# Reading a minibinder interface on a ubiquitin-conjugating enzyme

The surface in question is the N-terminal helix of ubiquitin-conjugating enzyme E2-17 kDa isoform X3, together with the tail before it and a nearby loop. An 86-residue minibinder covers this patch, mainly with its third and fourth helices.

Target: MSTPARRRLMRDFKRLQEDPPTGVSGAPTDNNIMIWNAVIFGPHDTPFEDGTFKLTIEFTEEYPNKPPTVRFVSKMFHPNVYADGGICLDILQNRWSPTYDVSAILTSIQHLIYRSSITSLIIIIP

Starting binder: MSERKRRLEEIARRLRRILRLFKAGDSAEARRRLAELIDEILENVDETSKNLVRRWGKDPLKMSDAEFENHLEMIYLLVSELADQA

The two are predicted to dock like this:
Amino acid sequence: MSTPARRRLMRDFKRLQEDPPTGVSGAPTDNNIMIWNAVIFGPHDTPFEDGTFKLTIEFTEEYPNKPPTVRFVSKMFHPNVYADGGICLDILQNRWSPTYDVSAILTSIQHLIYRSSITSLIIIIP
Amino acid sequence: MSERKRRLEEIARRLRRILRLFKAGDSAEARRRLAELIDEILENVDETSKNLVRRWGKDPLKMSDAEFENHLEMIYLLVSELADQA
Repeated sequence: MSTPARRRLMRDFKRLQEDPPTGVSGAPTDNNIMIWNAVIFGPHDTPFEDGTFKLTIEFTEEYPNKPPTVRFVSKMFHPNVYADGGICLDILQNRWSPTYDVSAILTSIQHLIYRSSITSLIIIIP
Repeated sequence: MSERKRRLEEIARRLRRILRLFKAGDSAEARRRLAELIDEILENVDETSKNLVRRWGKDPLKMSDAEFENHLEMIYLLVSELADQA
């Protein structure tokens, strides 16, 4: 019932509510604190600025010692997002640290999207 | 042990008893006890936690069984974490 992972996730959720990062939101599903829905809003001044990018985050009882599985639900055409919605991001794989919380996960994904959009815009502008 | 920690731990024990009542089939009693406990929880937690408790504790008598169990567990996790930090 009350496990270390579940307690950590409640702490992460409370922190996210207290100090929400700009342009992201996330919350546990009503049925399971181990499964979250999250949203990243498109960065300002990019082709994605009007976009709402929905994700699911699935945790295990090994959280925070192991990263969660994160997938985009929204369709994305992005070099770091696989066809199944999986995300190519090192902190979700071999560079994970138990000190990262849900806020850090969401802001890292946001920055990944934002940097790729800026890089694409720079390459396009002659 | 601080007075705040002691109060929060007592609230957590009462929430666990409510969950046990619910799982034993006493849904109406569990719902009534949660409804009666909400105000006491609100008096002992910070403002962010109050907002969460109000959301999860809204109208326990009107919730489906699945909603009630999930919301009760969320409130229990929150109070337990606050007690650990106190």

All structures and effects described here are computed, with each predicted complex judged at its interface, and nothing is measured. Substitutions are always in the binder, and the residues they contact belong to the target. Each mutant is built on, and compared with, the working design, meaning the best one so far.

## The binder face over the target's first helix

The first mutant combines p.Asp46Ser, p.Leu77Glu and p.Glu81Ser. Asp46 and Glu81 form salt bridges with target Lys14 and Arg11, respectively, while Leu77 lies against Ser2, Arg6, Met10 and Ile33. The combination is predicted to diminish binding sharply, and no reliable pose emerges. Removing salt bridges and pushing a charge into a greasy spot could both contribute.

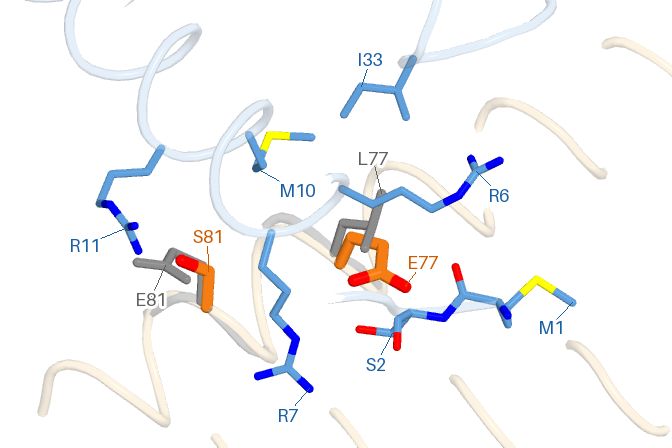
The p.Leu77Glu and p.Glu81Ser substitutions overlaid on the earlier pose near target Arg6, Met10, Arg11 and Ile33, with old side chains gray, new ones orange and target residues blue. The close-ups each come from a single predicted structure, whose polar contacts are dashed; the text follows the consensus of the predictions, so the two can differ.

Next, p.Leu77Lys and p.Leu78Gln replace leucines that both touch target Met10. This mutant comes out far behind in the prediction, again without a trustworthy pose. Methionine offers little to polar side chains, so the likely cost is lost hydrophobic cover.

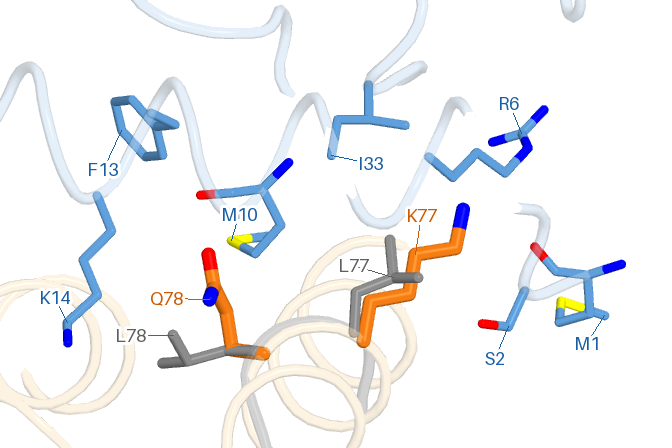
The p.Leu77Lys and p.Leu78Gln substitutions overlaid on the earlier pose near target Met10, Phe13 and Ile33.

The trio p.Leu19Tyr, p.Met74Leu and p.Glu81Trp changes the residues contacting target Met1, the Met10 and Ile33 pair, and Arg11, respectively. It is predicted to destabilize the complex, and its placement is uncertain. Tryptophan cannot keep the salt bridge to Arg11, although either of the other changes might also be responsible.

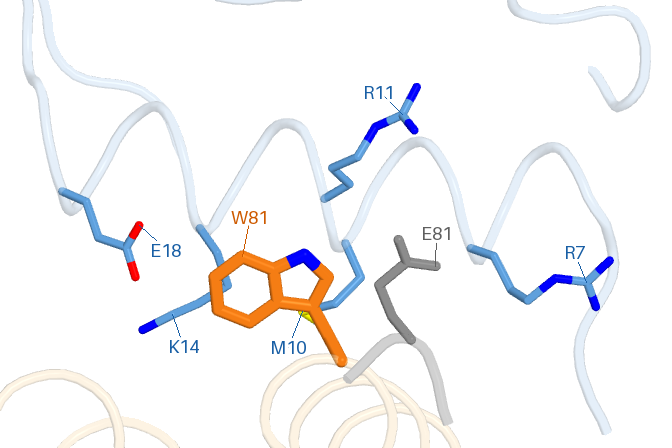
The p.Glu81Trp substitution with target Arg7, Met10, Arg11 and Lys14.

In the binder's first helix, p.Lys23Trp replaces a residue with no consistent target contact. It is predicted to be very harmful and leaves no dependable pose. The contacts do not explain this result.

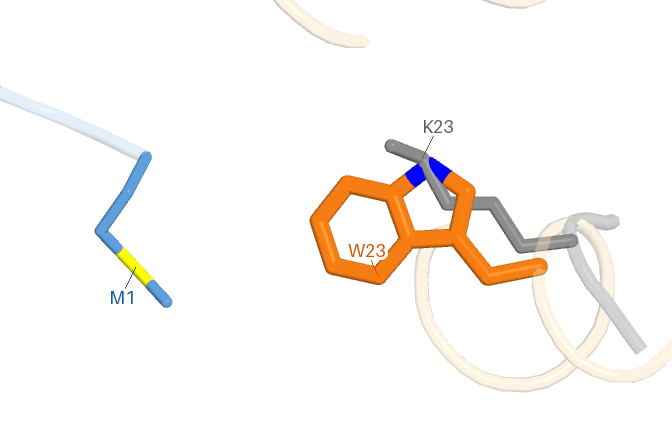
The p.Lys23Trp substitution with target Met1.

On its own, p.Leu77Trp enlarges the side chain resting among target Ser2, Arg6, Met10 and Ile33. The complex is predicted to be strongly destabilized, with no settled arrangement. Tryptophan is hydrophobic too, so size and shape probably matter here as well as greasiness.

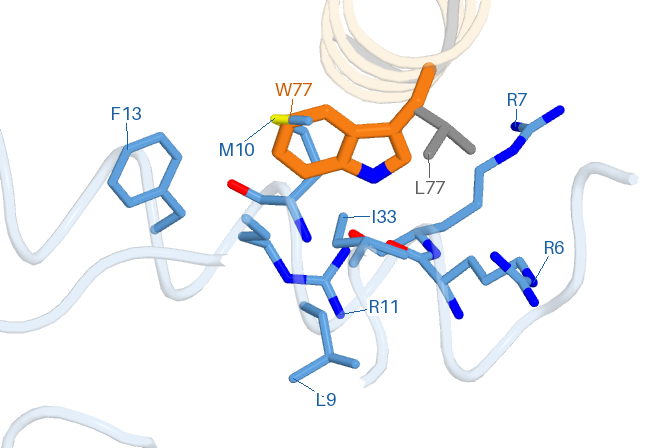
The p.Leu77Trp substitution overlaid on the earlier pose near target Arg6, Arg7, Met10 and Ile33.

Another mutant carries p.His71Tyr, p.Leu78Trp and p.Leu82Gln. His71 grazes target Asp30, Leu78 touches Met10, and Leu82 leans on Lys14. It comes out behind in the prediction and cannot be placed with confidence. Crowding at Met10 or poorer packing along the lysine's carbon chain are plausible causes.

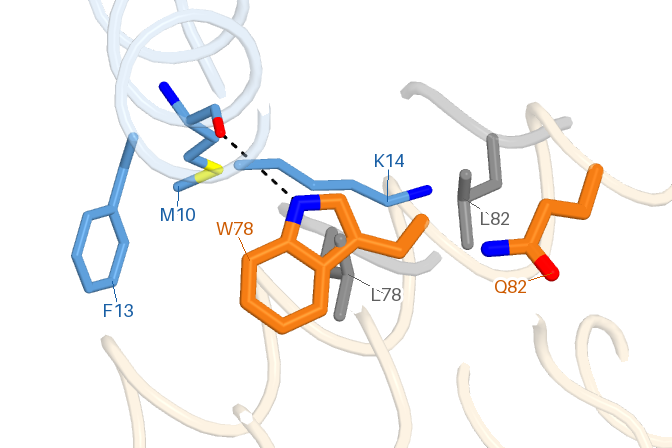
The p.Leu78Trp and p.Leu82Gln substitutions with target Met10, Phe13 and Lys14.

## The rim at target Arg7 and Asp30

With p.Asp84Glu, the acid that pairs with target Arg7 grows by one methylene. This is predicted to boost binding, and the mutant becomes the working design. The salt bridge persists, while binder Asn70 loses its packing against Asn31. The longer side chain may reach the arginine with less strain.

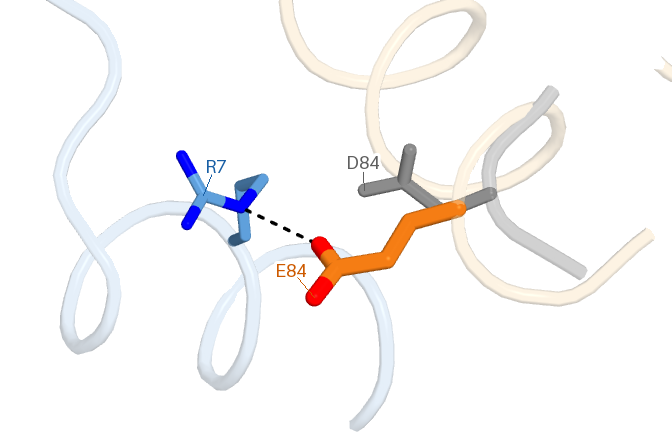
The p.Asp84Glu substitution with target Arg7.

The substitution p.His71Gln alters a residue that now has no stable contact with the target. It is predicted to be harmless, with no real gain, so His71 stays. Glutamine finds no regular partner either, which probably explains the indifference.

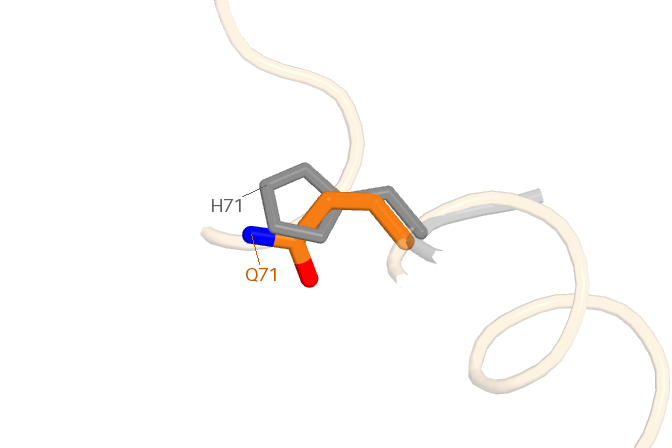
The p.His71Gln substitution, with no target residue near enough to draw.

## Binder helix 3 and the neighboring face of helix 4

At the start of the third helix, p.Thr48Ile replaces a threonine touching target Lys14 and Glu18. The prediction puts it far behind. Ile48 keeps only Glu18, and although binder Asn70 regains Asn31, both Glu81 and Glu84 lose contact with Arg7. A bulkier side chain branched close to the backbone may shift the binder enough to disturb that distant edge.

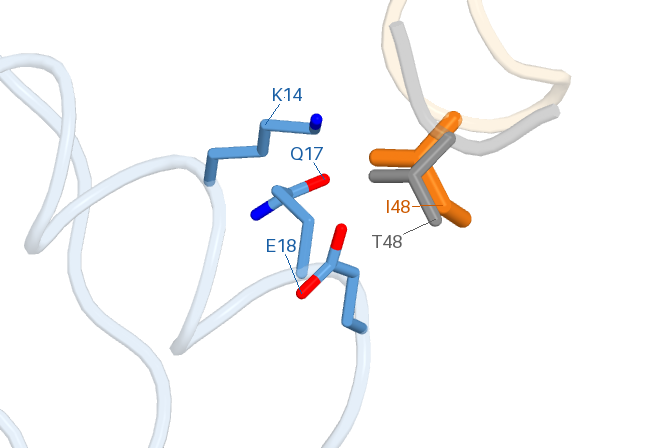
The p.Thr48Ile substitution with target Lys14, Gln17 and Glu18.

Then p.Thr48Leu changes the same threonine, alongside p.Asn70Pro, which removes an asparagine hydrogen-bonded to the backbone of target Asp30. The pair is predicted to stabilize the complex, and both substitutions enter the working design.

Leu48 rests on target Gln17 and Pro70 on Asn31. Target Asp30 gains a salt bridge from binder Arg55 and a hydrogen bond from Trp56, and binder Asp46 moves clear of the like-charged Glu18. In exchange, binder Trp56 leaves Phe13 and Met74 leaves Met10. The binder seems to reseat itself with better polar pairing, but neither substitution can be credited alone.

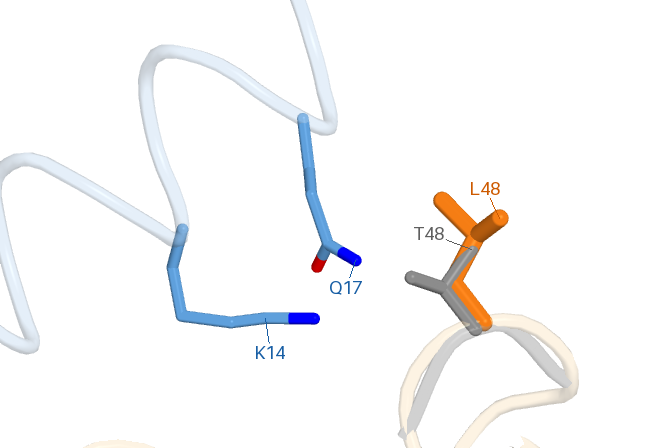
The p.Thr48Leu substitution with target Lys14 and Gln17, the old binder overlaid on the new pose.

The next mutant has p.Leu52Met, p.Glu67Met and p.Ser80Glu. Leu52 sits against target Phe13, while the other two have no lasting contacts. The set is predicted to diminish binding. Met52 keeps Phe13, Met67 brushes Asn31, and Glu80 hydrogen-bonds to Ser2. However, binder Asp46 is back near Glu18, and packing is lost between Arg55 and Asp30 and between Leu77 and Arg7. Those shifts may outweigh the additions.

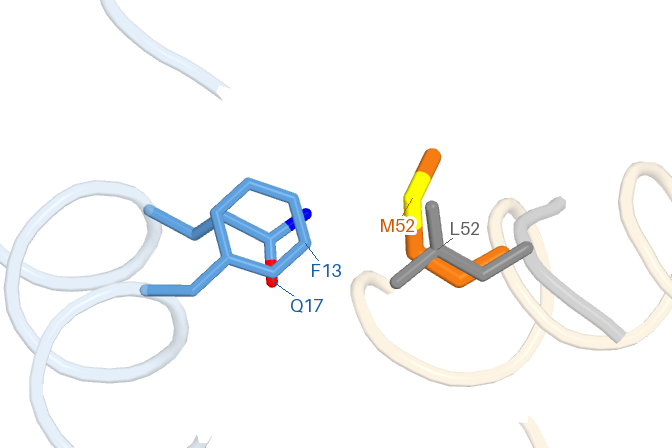
The p.Leu52Met substitution with target Phe13 and Gln17.

Along the fourth helix come p.Pro70Tyr, p.Glu73Met and p.Tyr76Met. Pro70 touches target Asn31, Tyr76 lies on Met1, and Glu73 only skims Met1. Together they are predicted to be very harmful, and no convincing pose results. Tyrosine may be too large beside the target loop, though its effect is not isolated.

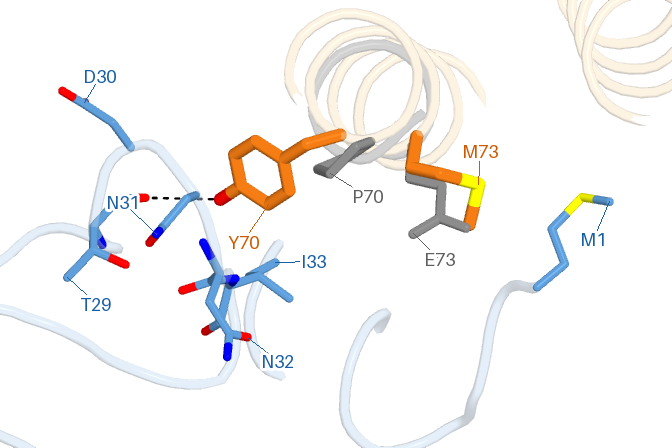
The p.Pro70Tyr and p.Glu73Met substitutions with target Met1, Asp30, Asn31 and Ile33.

With p.Leu48Ile and p.Glu67Met, the leucine on target Gln17 becomes its isomer, and a glutamate with no regular partner loses its charge. Predicted binding is greatly diminished. Ile48 touches Lys14, Gln17 and Glu18, and Met67 reaches Asp30. Yet binder Trp56 gives up Asp30 as it returns to Phe13, Arg55 stops packing on Asp30, and Asp46 again approaches Glu18. Both mutants with Ile48 fare badly, suggesting that its shape seats the helix poorly even when it touches more of the target.

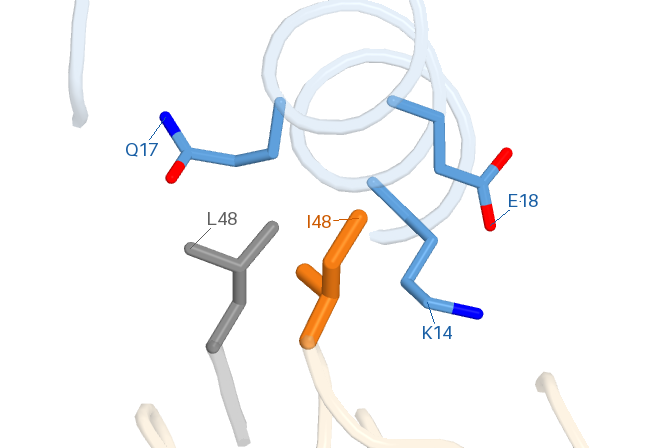
The p.Leu48Ile substitution with target Lys14, Gln17 and Glu18.

Now p.Leu52Met is tested alone, at the position facing target Phe13. It is predicted to destabilize the complex severely. Met52 retains Phe13 and adds Gln17, so the contacts offer no explanation. In this background, a flexible methionine may simply fit less snugly than leucine.

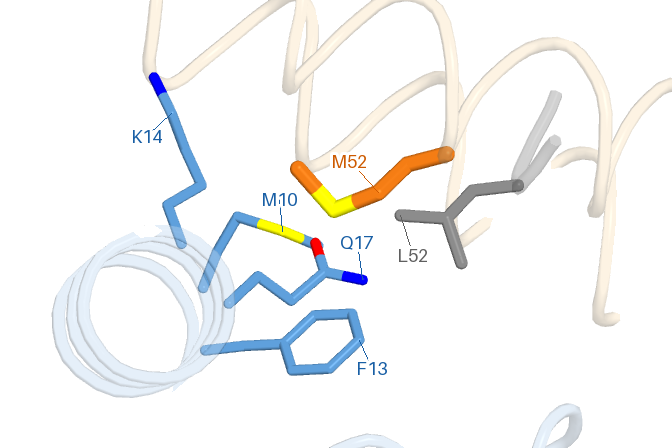
The p.Leu52Met substitution with target Met10, Phe13, Lys14 and Gln17.

## Between target Met10 and the Asp30 loop

Here p.Trp56Tyr, p.Leu77Val and p.Gln85Arg arrive together. Trp56 covers target Met10 and hydrogen-bonds to Asp30, Leu77 contacts Ser2, Arg6, Arg7, Met10 and Ile33, and Gln85 lightly touches Lys14 and Glu18. The mutant falls far behind in the prediction, with no reliable pose. Shrinking the side chains around Met10 could leave gaps, and arginine might repel Lys14.

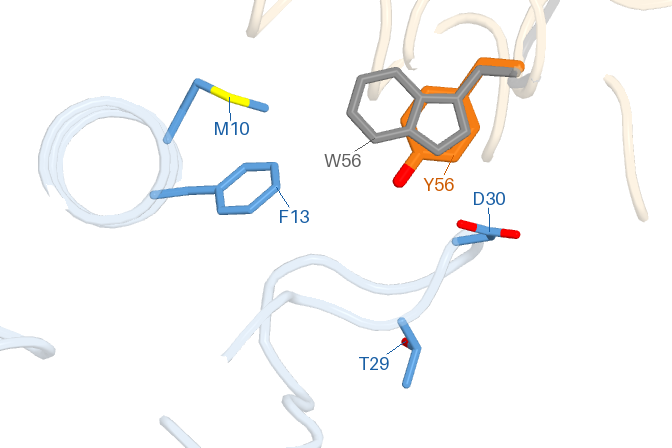
The p.Trp56Tyr substitution overlaid on the earlier pose near target Met10, Phe13 and Asp30.

The pair p.Trp56Glu and p.Tyr76Phe removes that same tryptophan and trims the hydroxyl from the ring on target Met1. It is predicted to be highly harmful, leaving the binder's position unresolved. Glutamate is the likelier cause, since it would uncover Met10 and bring negative charge toward Asp30, but the two changes are not tested separately.

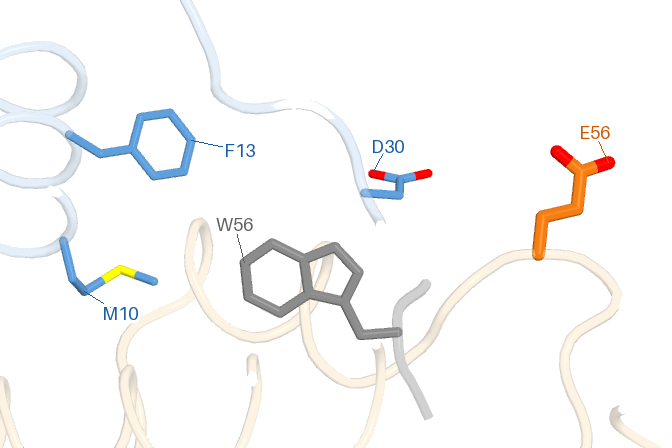
The p.Trp56Glu substitution overlaid on the earlier pose near target Met10, Phe13 and Asp30.

Another combination is p.Leu52Met, p.Pro70Asn and p.Ser80Glu. Beforehand, Leu52 touches target Phe13, Pro70 touches Asn31, and Ser80 has no consistent partner. It comes out ahead in the prediction, and all three substitutions pass into the working design.

The restored Asn70 hydrogen-bonds to the backbone of target Thr29, Asp30 and Ile33 and nestles against Asp30, Asn31 and Asn32. Met52 spans Phe13, Lys14 and Gln17, while Glu80 just brushes Ser2 and Arg7. Binder Trp56 regains Phe13 and Leu48 adds Glu18. On the other side, binder Asp46 and Ser49 lose their bonds to Lys14, Arg55 no longer packs on Asp30, and Glu67 sits near that acid.

An amide can both donate and accept hydrogen bonds, which suits exposed loop backbone and makes Asn70 an attractive explanation. Still, no mutant isolates it, and the poor showing of Met52 alone is a reminder that context matters.

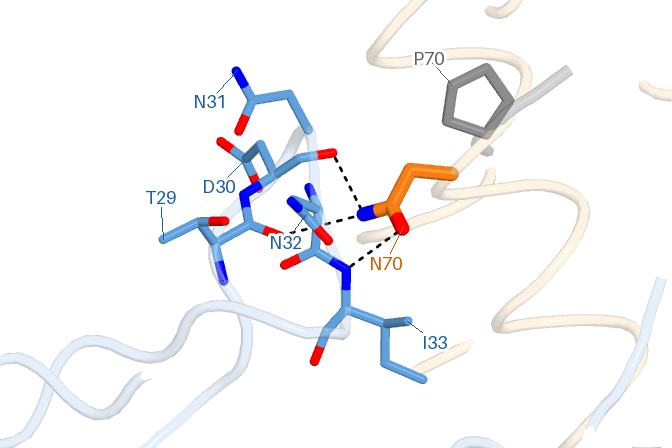
The p.Pro70Asn substitution with the target loop from Thr29 to Ile33.

With p.Glu67Met and p.Gln85Glu, the changes fall on a glutamate lying against target Asp30 and a glutamine hydrogen-bonded to Lys14. Predicted binding is essentially unchanged, so neither is kept. Met67 touches Asp30 without the charge repulsion, and Glu85 forms a salt bridge with Lys14. Both look sensible, but water may screen these charges enough that little is gained.

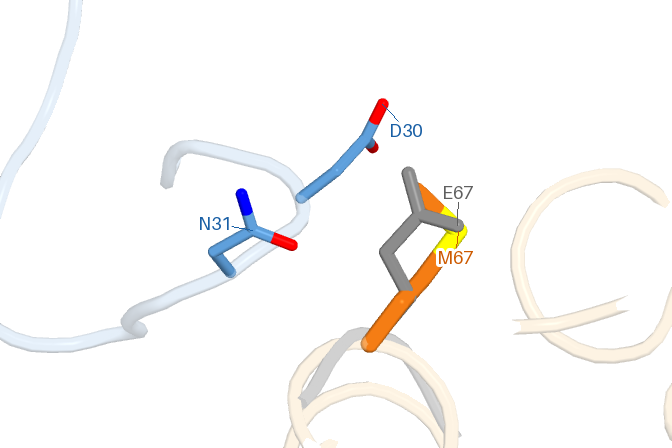
The p.Glu67Met substitution with target Asp30 and Asn31.

The set p.Glu67Tyr, p.Glu80Gln and p.Glu81Ile removes acids lying against target Asp30, near Ser2 and Arg7, and against Arg11, respectively. It is predicted to diminish binding drastically, and no credible pose is found. Losing negative charge opposite the target's arginines is a reasonable suspect, although the bulk of Tyr67 could also matter.

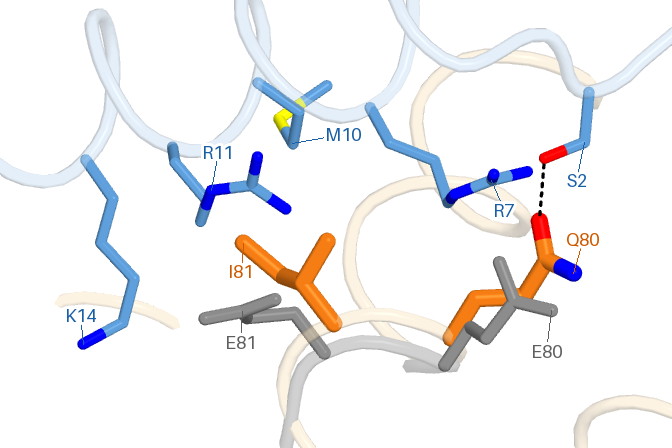
The p.Glu81Ile and p.Glu80Gln substitutions with target Ser2, Arg7, Met10 and Arg11.

## The interface as a whole

The best design overall comes from the mutant combining p.Leu52Met, p.Pro70Asn and p.Ser80Glu. Relative to the start, it carries p.Thr48Leu, p.Leu52Met, p.Ser80Glu and p.Asp84Glu, with position 70 back to asparagine. It comes out far ahead of the starting binder in the prediction, and its interface is modelled with confidence.

Final binder: MSERKRRLEEIARRLRRILRLFKAGDSAEARRRLAELIDEILENVDELSKNMVRRWGKDPLKMSDAEFENHLEMIYLLVEELAEQA

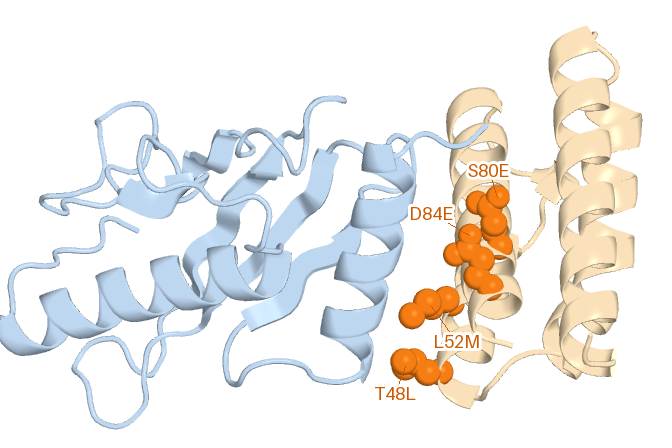
The whole final complex, with the target pale blue, the binder pale orange and side chains that differ from the start as orange spheres.

The predictions favor a closely fitted hydrophobic center over target Met10, supplied by binder Trp56, Met74, Leu77 and Leu78, with Trp56 and Met52 also covering Phe13. Leucine is the safest choice at 77, where tryptophan alone is predicted to be very harmful and mutants carrying charged or smaller residues also fall far behind. Binder Leu19 and Tyr76 cover target Met1, and position 48 does better with leucine than isoleucine beside Gln17 and Glu18.

Around that center, the predictions favor polar partners. Binder Asn70 bonds to the target loop's backbone, His71 now bonds to Asp30, and Gln85 bonds to Lys14. Acids suit the arginine-rich edge, with binder Glu73 pairing with Arg6 and Glu81 lying against Arg11. Glutamate beats aspartate at 84, although its bridge to Arg7 is not among the final design's main contacts.

The changes the predictions argue against are charge or extra bulk around target Met10, isoleucine at binder position 48, tryptophan at 23, and combinations that remove Glu81. Methionine at 52 comes out ahead only together with Asn70 and Glu80, so it should not be carried into another design on its own.